# Fitting a minibinder to a PTS transporter subunit

A helix bearing Leu42, Leu46, Met47 and Leu49 forms a greasy ridge on our target, subunit IIB of a PTS mannose/fructose/sorbose transporter from Absicoccus. His41, Arg43 and Ser50 add polar edges, and the stretch from Arg11 to Gly15 offers a positive charge and exposed backbone. A 93-residue helical minibinder covers this surface, mainly with its third helix.

Target sequence: MKLILTRIDNRLIHGQVLTEWCEYVQADVVVVANDAVAKDHLRKSLMKLSEPKTVTTYYYTLEQTIQVFKAWTASQNVVLLCETPQDVLQLVQGGIPIHQVNVGNMHMAPGKQRIATSVAIDENDREVFQKLKAWGIECEIRPMPQSTIEKSDALY

Starting binder: GLSIEEVLEILKKKVEKGTLFEISKEELEAFIEALEELLEKYGPEMLQELYDALEDLIDMGKMSKKEKKRYKKVFRDYFYRVMKVHEEKKAAQ

This is the structural model for those sequences.
Amino acid sequence: MKLILTRIDNRLIHGQVLTEWCEYVQADVVVVANDAVAKDHLRKSLMKLSEPKTVTTYYYTLEQTIQVFKAWTASQNVVLLCETPQDVLQLVQGGIPIHQVNVGNMHMAPGKQRIATSVAIDENDREVFQKLKAWGIECEIRPMPQSTIEKSDALY
Amino acid sequence: GLSIEEVLEILKKKVEKGTLFEISKEELEAFIEALEELLEKYGPEMLQELYDALEDLIDMGKMSKKEKKRYKKVFRDYFYRVMKVHEEKKAAQ
């Protein structure tokens, strides 16, 4: 397998946005790595409403994602979706070979500071991005394939 | 009655086929009941997630831009009405 995109999007399955990314990177498979979604039949049903038509989508816990990636032998282009940078860090610590992270969507919330059009972070998020950078993982703010890369230094 | 999963599957198929205008009164009533149940059990954040997913589904469908805008408005109005009734019921208790 080839991990061709690791994206943080707090909406996970983000309608046409995800469809355009999958087309751009020529995805075969989308893996949604999220404990709450994987364990909740209703939340999966909501996500399935807007899955890209051209891919097979799987919903796994973070631990299941780690195990499935270890056993993945098929030659497929895989897009990995995480809700938060903390989840990405956990997958990295679990041995998933993430070398780049697309920071696509992190909504404004109490305690967060907007640093780009589609990205707001707090100090906990910033600490995680700093850890990812220290491990040699490049993080890039890019909501859409056509977007200009914005203020990635602001993640730190 | 229909479960929320059954209602969602019906909506998905109609949007994918471009036949959302064929939604029956019974199906619409089941959808409204599903919204009420979702709000009661899981709160407004889950209802917002459904609203976002439904907008995405409609945008990905075979309908014209004008029809997409119309149906998004129709469903948004139902979401707001369900939210308003819920808030009034909560305030009365």

Each candidate is built from and compared with the incumbent, the best design so far. Every verdict on binding is computed from a predicted structure, and nothing is measured.

## His86Tyr

His86Tyr leaves predicted binding about the same, so the starting design stays. Neither side chain makes steady contact with the target from this spot on binder helix 4.

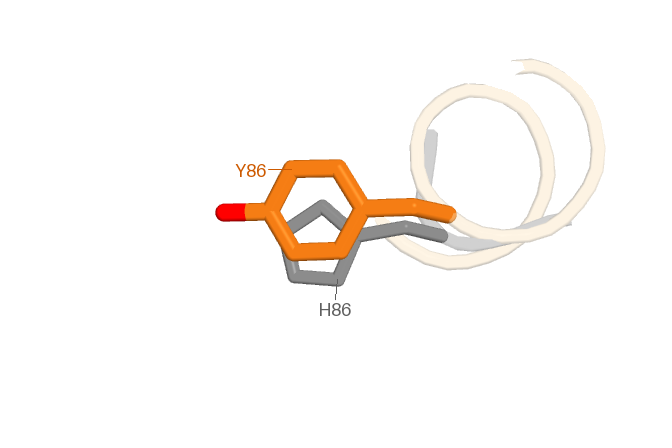
His86Tyr, with the old side chain gray and the new one orange; target residues, blue in close-ups, are too distant to appear. Throughout, dashed lines are the polar contacts of just the one model drawn; the text goes by what most predictions agree on, which may be fewer bonds.

## Ala53Arg

Ala53Arg, on helix 3, is predicted to strengthen binding. Alanine touches only the target's Leu49. Arginine also lies against target Leu46 and Met47, and hydrogen-bonds to Ser50 and the backbone of Arg11 and Ile13.

Its greasy stem and polar tip seem to suit this boundary, outweighing the like charge of target Arg11 and a lost salt bridge between binder Glu49 and target Arg43. This candidate becomes the incumbent.

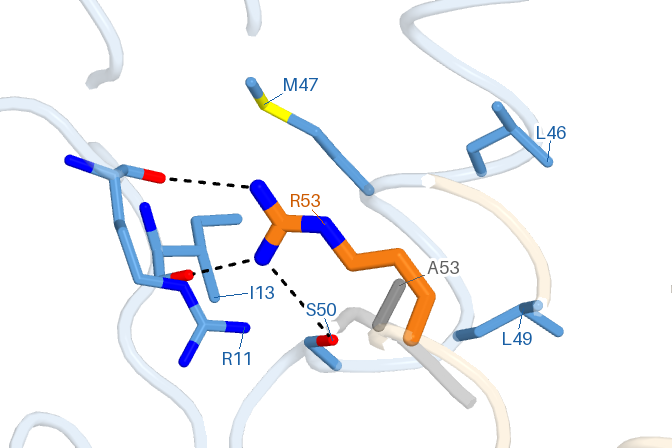
Ala53Arg among target Arg11, Ile13, Leu46, Met47, Leu49 and Ser50.

## Leu38Met, Arg53Phe and Asp56Thr

Together, Leu38Met, Arg53Phe and Asp56Thr are predicted to weaken binding greatly, and are dropped. No reliable bound arrangement emerges. In the incumbent, binder Leu38 touches target Leu42, and binder Asp56 forms a salt bridge with target Arg11. Removing that acid along with Arg53's polar tip is a plausible cause.

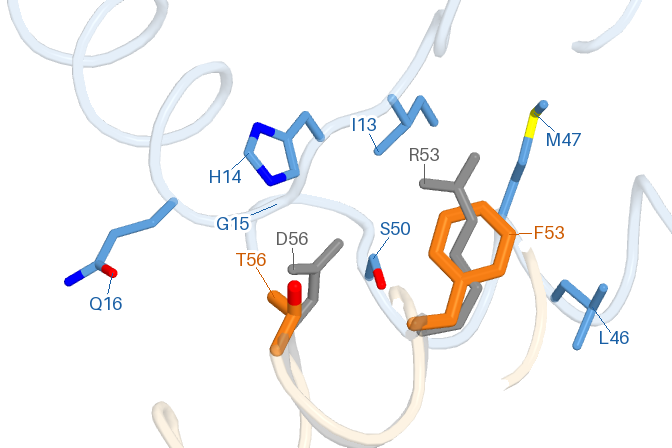
Arg53Phe and Asp56Thr near target Ile13, Gly15, Leu46, Met47 and Ser50.

## Met46Val, Arg53Met and Met60Ile

Predicted binding weakens sharply with Met46Val, Arg53Met and Met60Ile, so the incumbent stands. The binder cannot be placed with confidence. Its original methionines reach target Leu42 and Leu46 from position 46, and Gly15 and Ser50 from position 60. Shorter, branched replacements may fall short, while Met53 cannot reproduce arginine's hydrogen bonds.

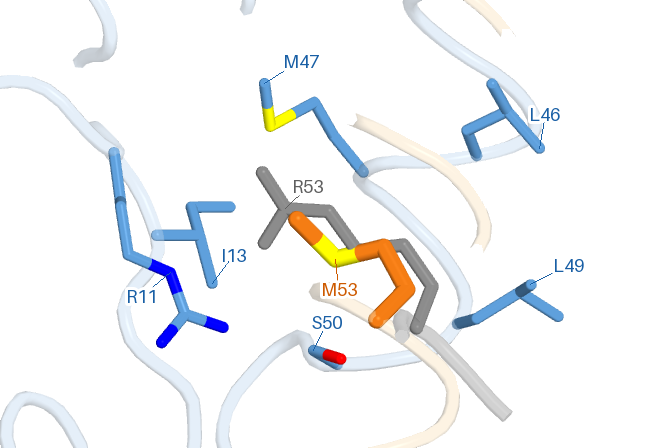
Arg53Met beside target Arg11, Ile13, Leu46, Met47, Leu49 and Ser50.

## Tyr42Asn

The helix 2 substitution Tyr42Asn is predicted to strengthen binding and is carried forward. Both side chains rest on the target's Leu42, so the local contact explains little. Elsewhere, binder Met46 picks up target Arg43 and binder Asp59 meets target Gln16, perhaps reflecting a small change in seating.

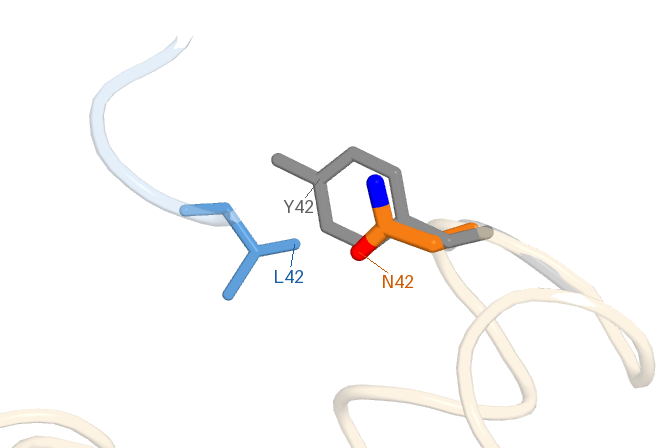
Tyr42Asn next to target Leu42.

## Leu8Val, Asp52Ser and Met60Val

Combining Leu8Val, Asp52Ser and Met60Val is predicted to weaken binding severely, and none is kept. The binder's position becomes uncertain. Beforehand, its Leu8 covers target Leu49, its Met60 spans target Gly15, Gln16 and Ser50, and its Asp52 merely grazes target Arg11. The valines may be too short to preserve that packing.

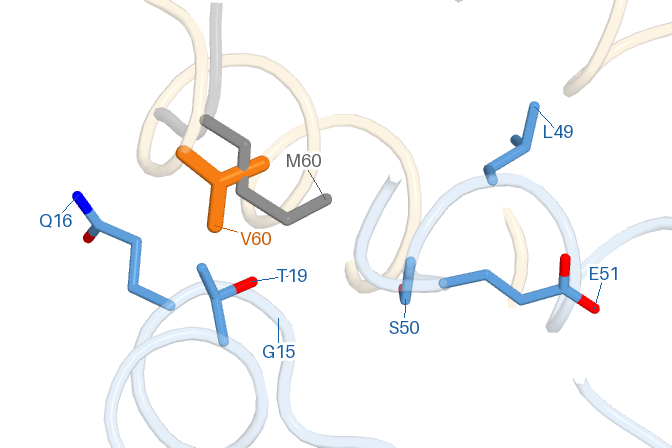
Met60Val, laid onto the earlier design's pose, near target Gly15, Gln16, Thr19 and Ser50.

## Leu28Tyr, Leu38Ile and Leu50Phe

The trio Leu28Tyr, Leu38Ile and Leu50Phe is predicted to strengthen binding. Binder position 28 has no lasting target contact either way, and Ile38 takes over leucine's contact with target Leu42. At binder position 50, leucine meets only target Leu46, whereas phenylalanine also reaches Leu49. The salt bridge from binder Glu49 to target Arg43 returns too.

Broader coverage of the ridge is a reasonable explanation, though no substitution can claim the credit alone. All three enter the incumbent.

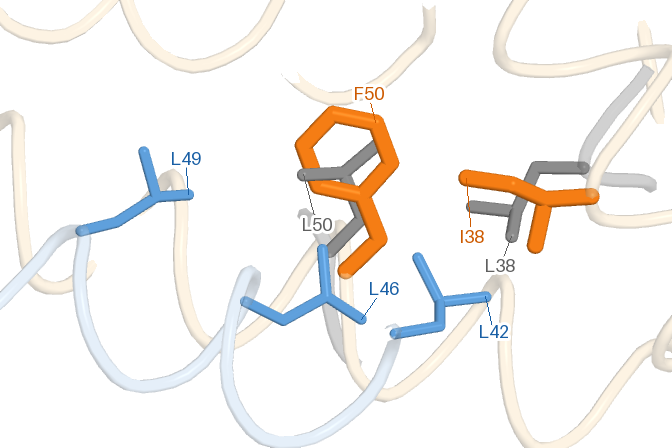
Leu50Phe and Leu38Ile with target Leu42, Leu46 and Leu49.

## Leu8His, Glu49Ile and Asp56Thr

With Leu8His, Glu49Ile and Asp56Thr, binding is predicted to weaken greatly. The candidate yields no trustworthy complex and is discarded. It removes the acids that pair with target Arg43 and Arg11, and puts a polar ring where leucine meets target Ser45, Leu46 and Leu49. Any of these could contribute.

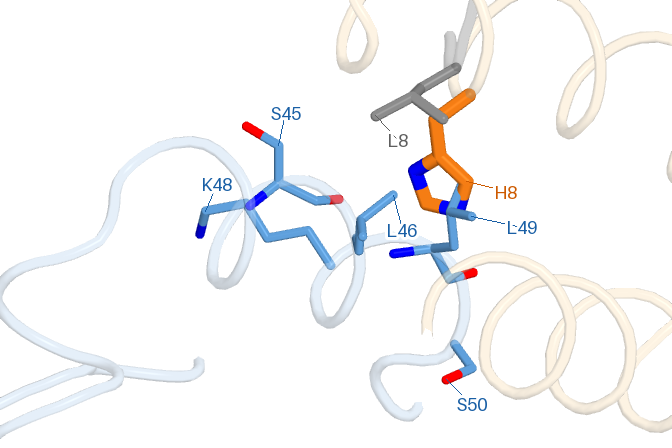
Leu8His, laid onto the earlier design's pose, beside target Ser45, Leu46 and Leu49.

## Leu54Met

Leu54Met is predicted to weaken binding, so leucine stays. This helix 3 residue only brushes target Leu49, and methionine makes no steady contact. So small a difference does not clearly explain the result.

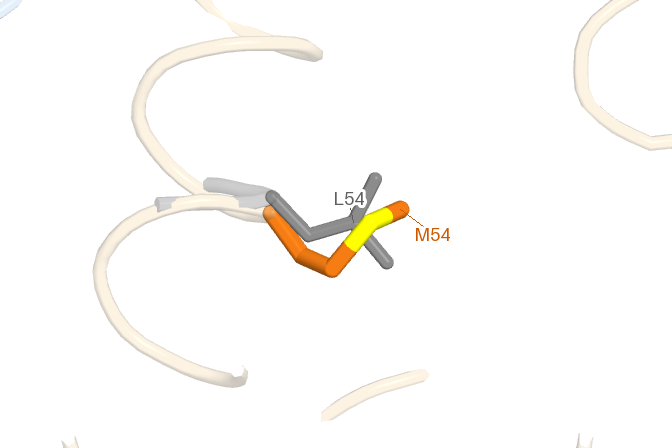
Leu54Met, with no target residue close enough to draw.

## Glu29Asp, Glu49Phe and Lys62Pro

Predicted binding strengthens with Glu29Asp, Glu49Phe and Lys62Pro, and all are retained. Binder positions 29, in helix 2, and 62, in a loop, have no steady target contacts before or after. Phe49 gives up glutamate's salt bridge but still lies against target Arg43, and adds Leu46 and Met47.

Binder Lys12 and Arg53 also gain contact with target Leu49, although Arg53 loses its hydrogen bond to the target's Arg11 backbone. Added nonpolar packing may more than repay the polar losses, but the ring's contribution is not isolated.

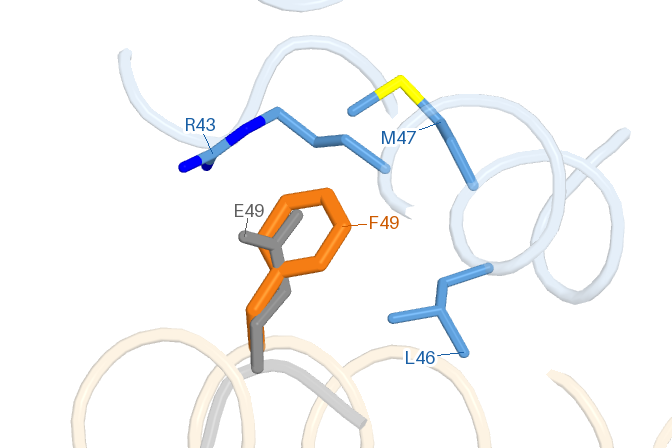
Glu49Phe with target Arg43, Leu46 and Met47.

## Arg53Phe

On its own, Arg53Phe is predicted to weaken binding drastically, leaving no dependable pose. The incumbent keeps its arginine, which runs along target Leu46, Met47 and Leu49 and hydrogen-bonds to Ser50. Since the starting alanine docks without that bond, the rigid ring probably fits poorly as well as lacking a polar tip.

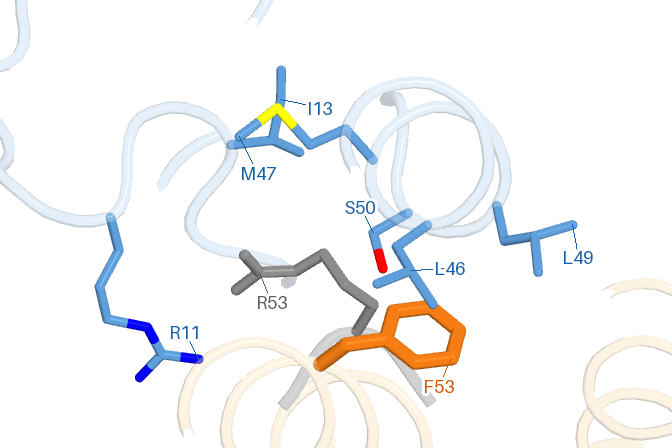
Arg53Phe amid target Arg11, Ile13, Leu46, Met47, Leu49 and Ser50.

## Glu87Lys

Reversing a charge with Glu87Lys makes no appreciable difference to predicted binding. Neither residue engages the target consistently from helix 4, and the incumbent is unchanged.

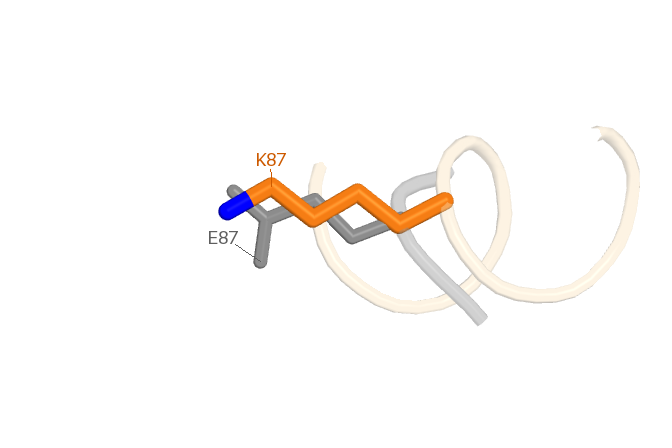
Glu87Lys, with no target residue near enough to show.

## Lys12Glu, Phe50Tyr and Arg53Lys

Lys12Glu, Phe50Tyr and Arg53Lys are jointly predicted to weaken binding by a wide margin, and are set aside. Binder Lys12 leans on target Leu49, whereas glutamate only skims it and Ser45. Tyr50 scarcely meets target Leu46 and loses Leu49, perhaps because its hydroxyl suits the ridge poorly.

Binder Lys53 keeps contact with target Leu46, Met47 and Ser50 and hydrogen-bonds to the Ile13 backbone, but it too loses Leu49. Uncovering that leucine may be the shared cost.

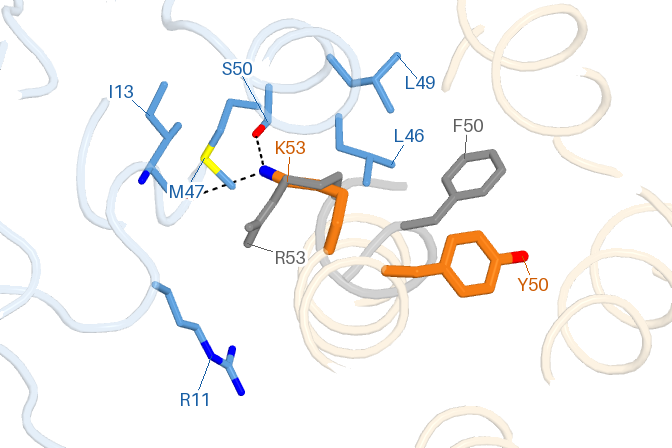
Arg53Lys and Phe50Tyr near target Ile13, Leu46, Met47, Leu49 and Ser50.

## Leu8Trp

Leu8Trp, on helix 1, is predicted to weaken binding greatly and is not adopted. Tryptophan still touches target Leu46 and Leu49 but loses Ser45. Despite some new contacts elsewhere, binder Glu5, Met46 and Phe50 lose their respective links to target His41, Leu46 and Leu49. The large ring seems to displace its neighbours.

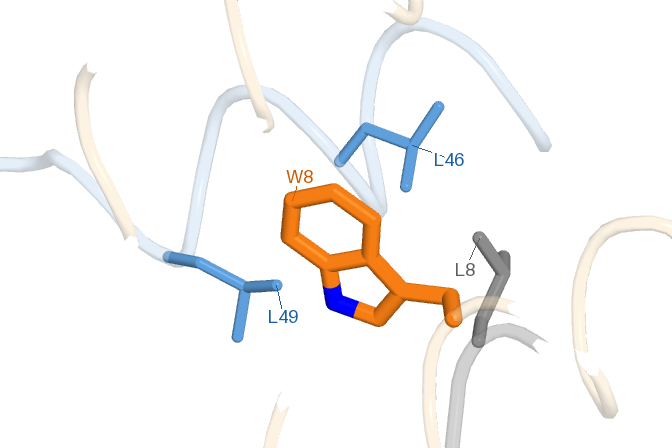
Leu8Trp beside target Leu46 and Leu49, with the old binder laid onto the new pose.

## Glu5Leu, Phe49Trp and Asp56Glu

Under Glu5Leu, Phe49Trp and Asp56Glu, predicted binding weakens steeply, and the incumbent holds. With no convincing pose, only the old contacts offer clues. Leucine cannot keep Glu5's hydrogen bond to target His41, tryptophan may crowd the ridge, and glutamate may overshoot aspartate's fit with target Arg11, Gly15 and Ser50.

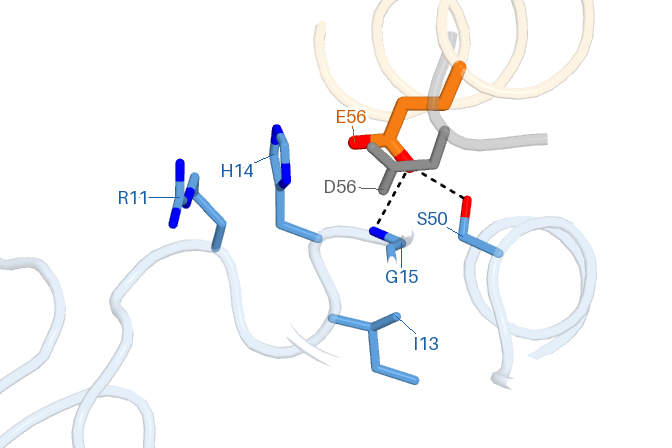
Asp56Glu with target Arg11, Ile13, His14, Gly15 and Ser50.

## Leu8Gln, Met46Gln and Leu57Lys

Introducing Leu8Gln, Met46Gln and Leu57Lys is predicted to weaken binding severely. The candidate has no credible docking position and is rejected. All three original side chains cover target leucines, with binder Leu57 on target Leu49. Polar replacements would probably be costly to bury there.

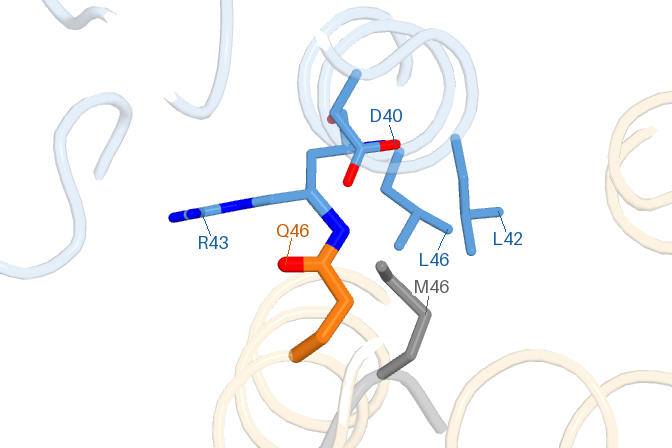
Met46Gln near target Asp40, Leu42, Arg43 and Leu46.

## The resulting design

The best design carries Leu28Tyr, Glu29Asp, Leu38Ile, Tyr42Asn, Glu49Phe, Leu50Phe, Ala53Arg and Lys62Pro. Together they are predicted to strengthen binding greatly over the start, with a confidently modelled interface.

Final sequence: GLSIEEVLEILKKKVEKGTLFEISKEEYDAFIEALEEILEKNGPEMLQFFYDRLEDLIDMGPMSKKEKKRYKKVFRDYFYRVMKVHEEKKAAQ

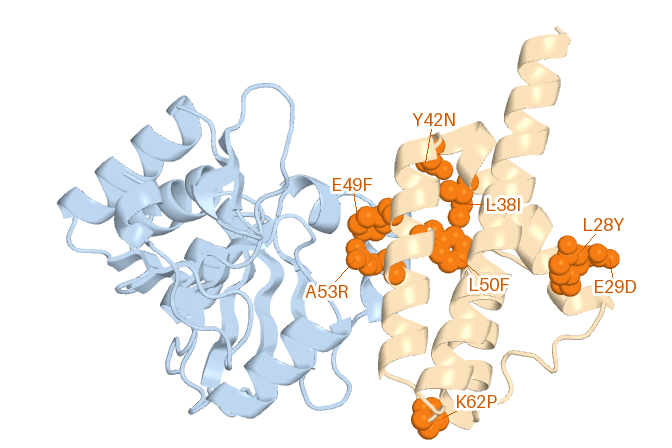
The final complex, with the target pale blue, the binder pale orange and side chains that differ from the start as orange spheres.

## What this target wants

The predictions favor close nonpolar coverage of the target's ridge, supplied by binder Leu8, Ile38, Met46, Phe49, Phe50 and Leu57, with Met60 extending to target Gly15. Both phenylalanines arrive alongside other substitutions, so their individual value is inferred.

At the polar edge, they favor a long, flexible hydrogen-bond donor in binder Arg53, and a short acid, Asp56, facing target Arg11, Gly15 and Ser50. Single substitutions support Arg53, Asn42, Leu8 and Leu54 in the binder, while the case for Asp56 rests on contacts and grouped changes.

The predictions argue against phenylalanine at binder position 53 and tryptophan at 8, and against combinations that shorten the nonpolar contact residues, make them polar or replace Asp56. The substitutions tried on helix 4, away from the interface, make little difference.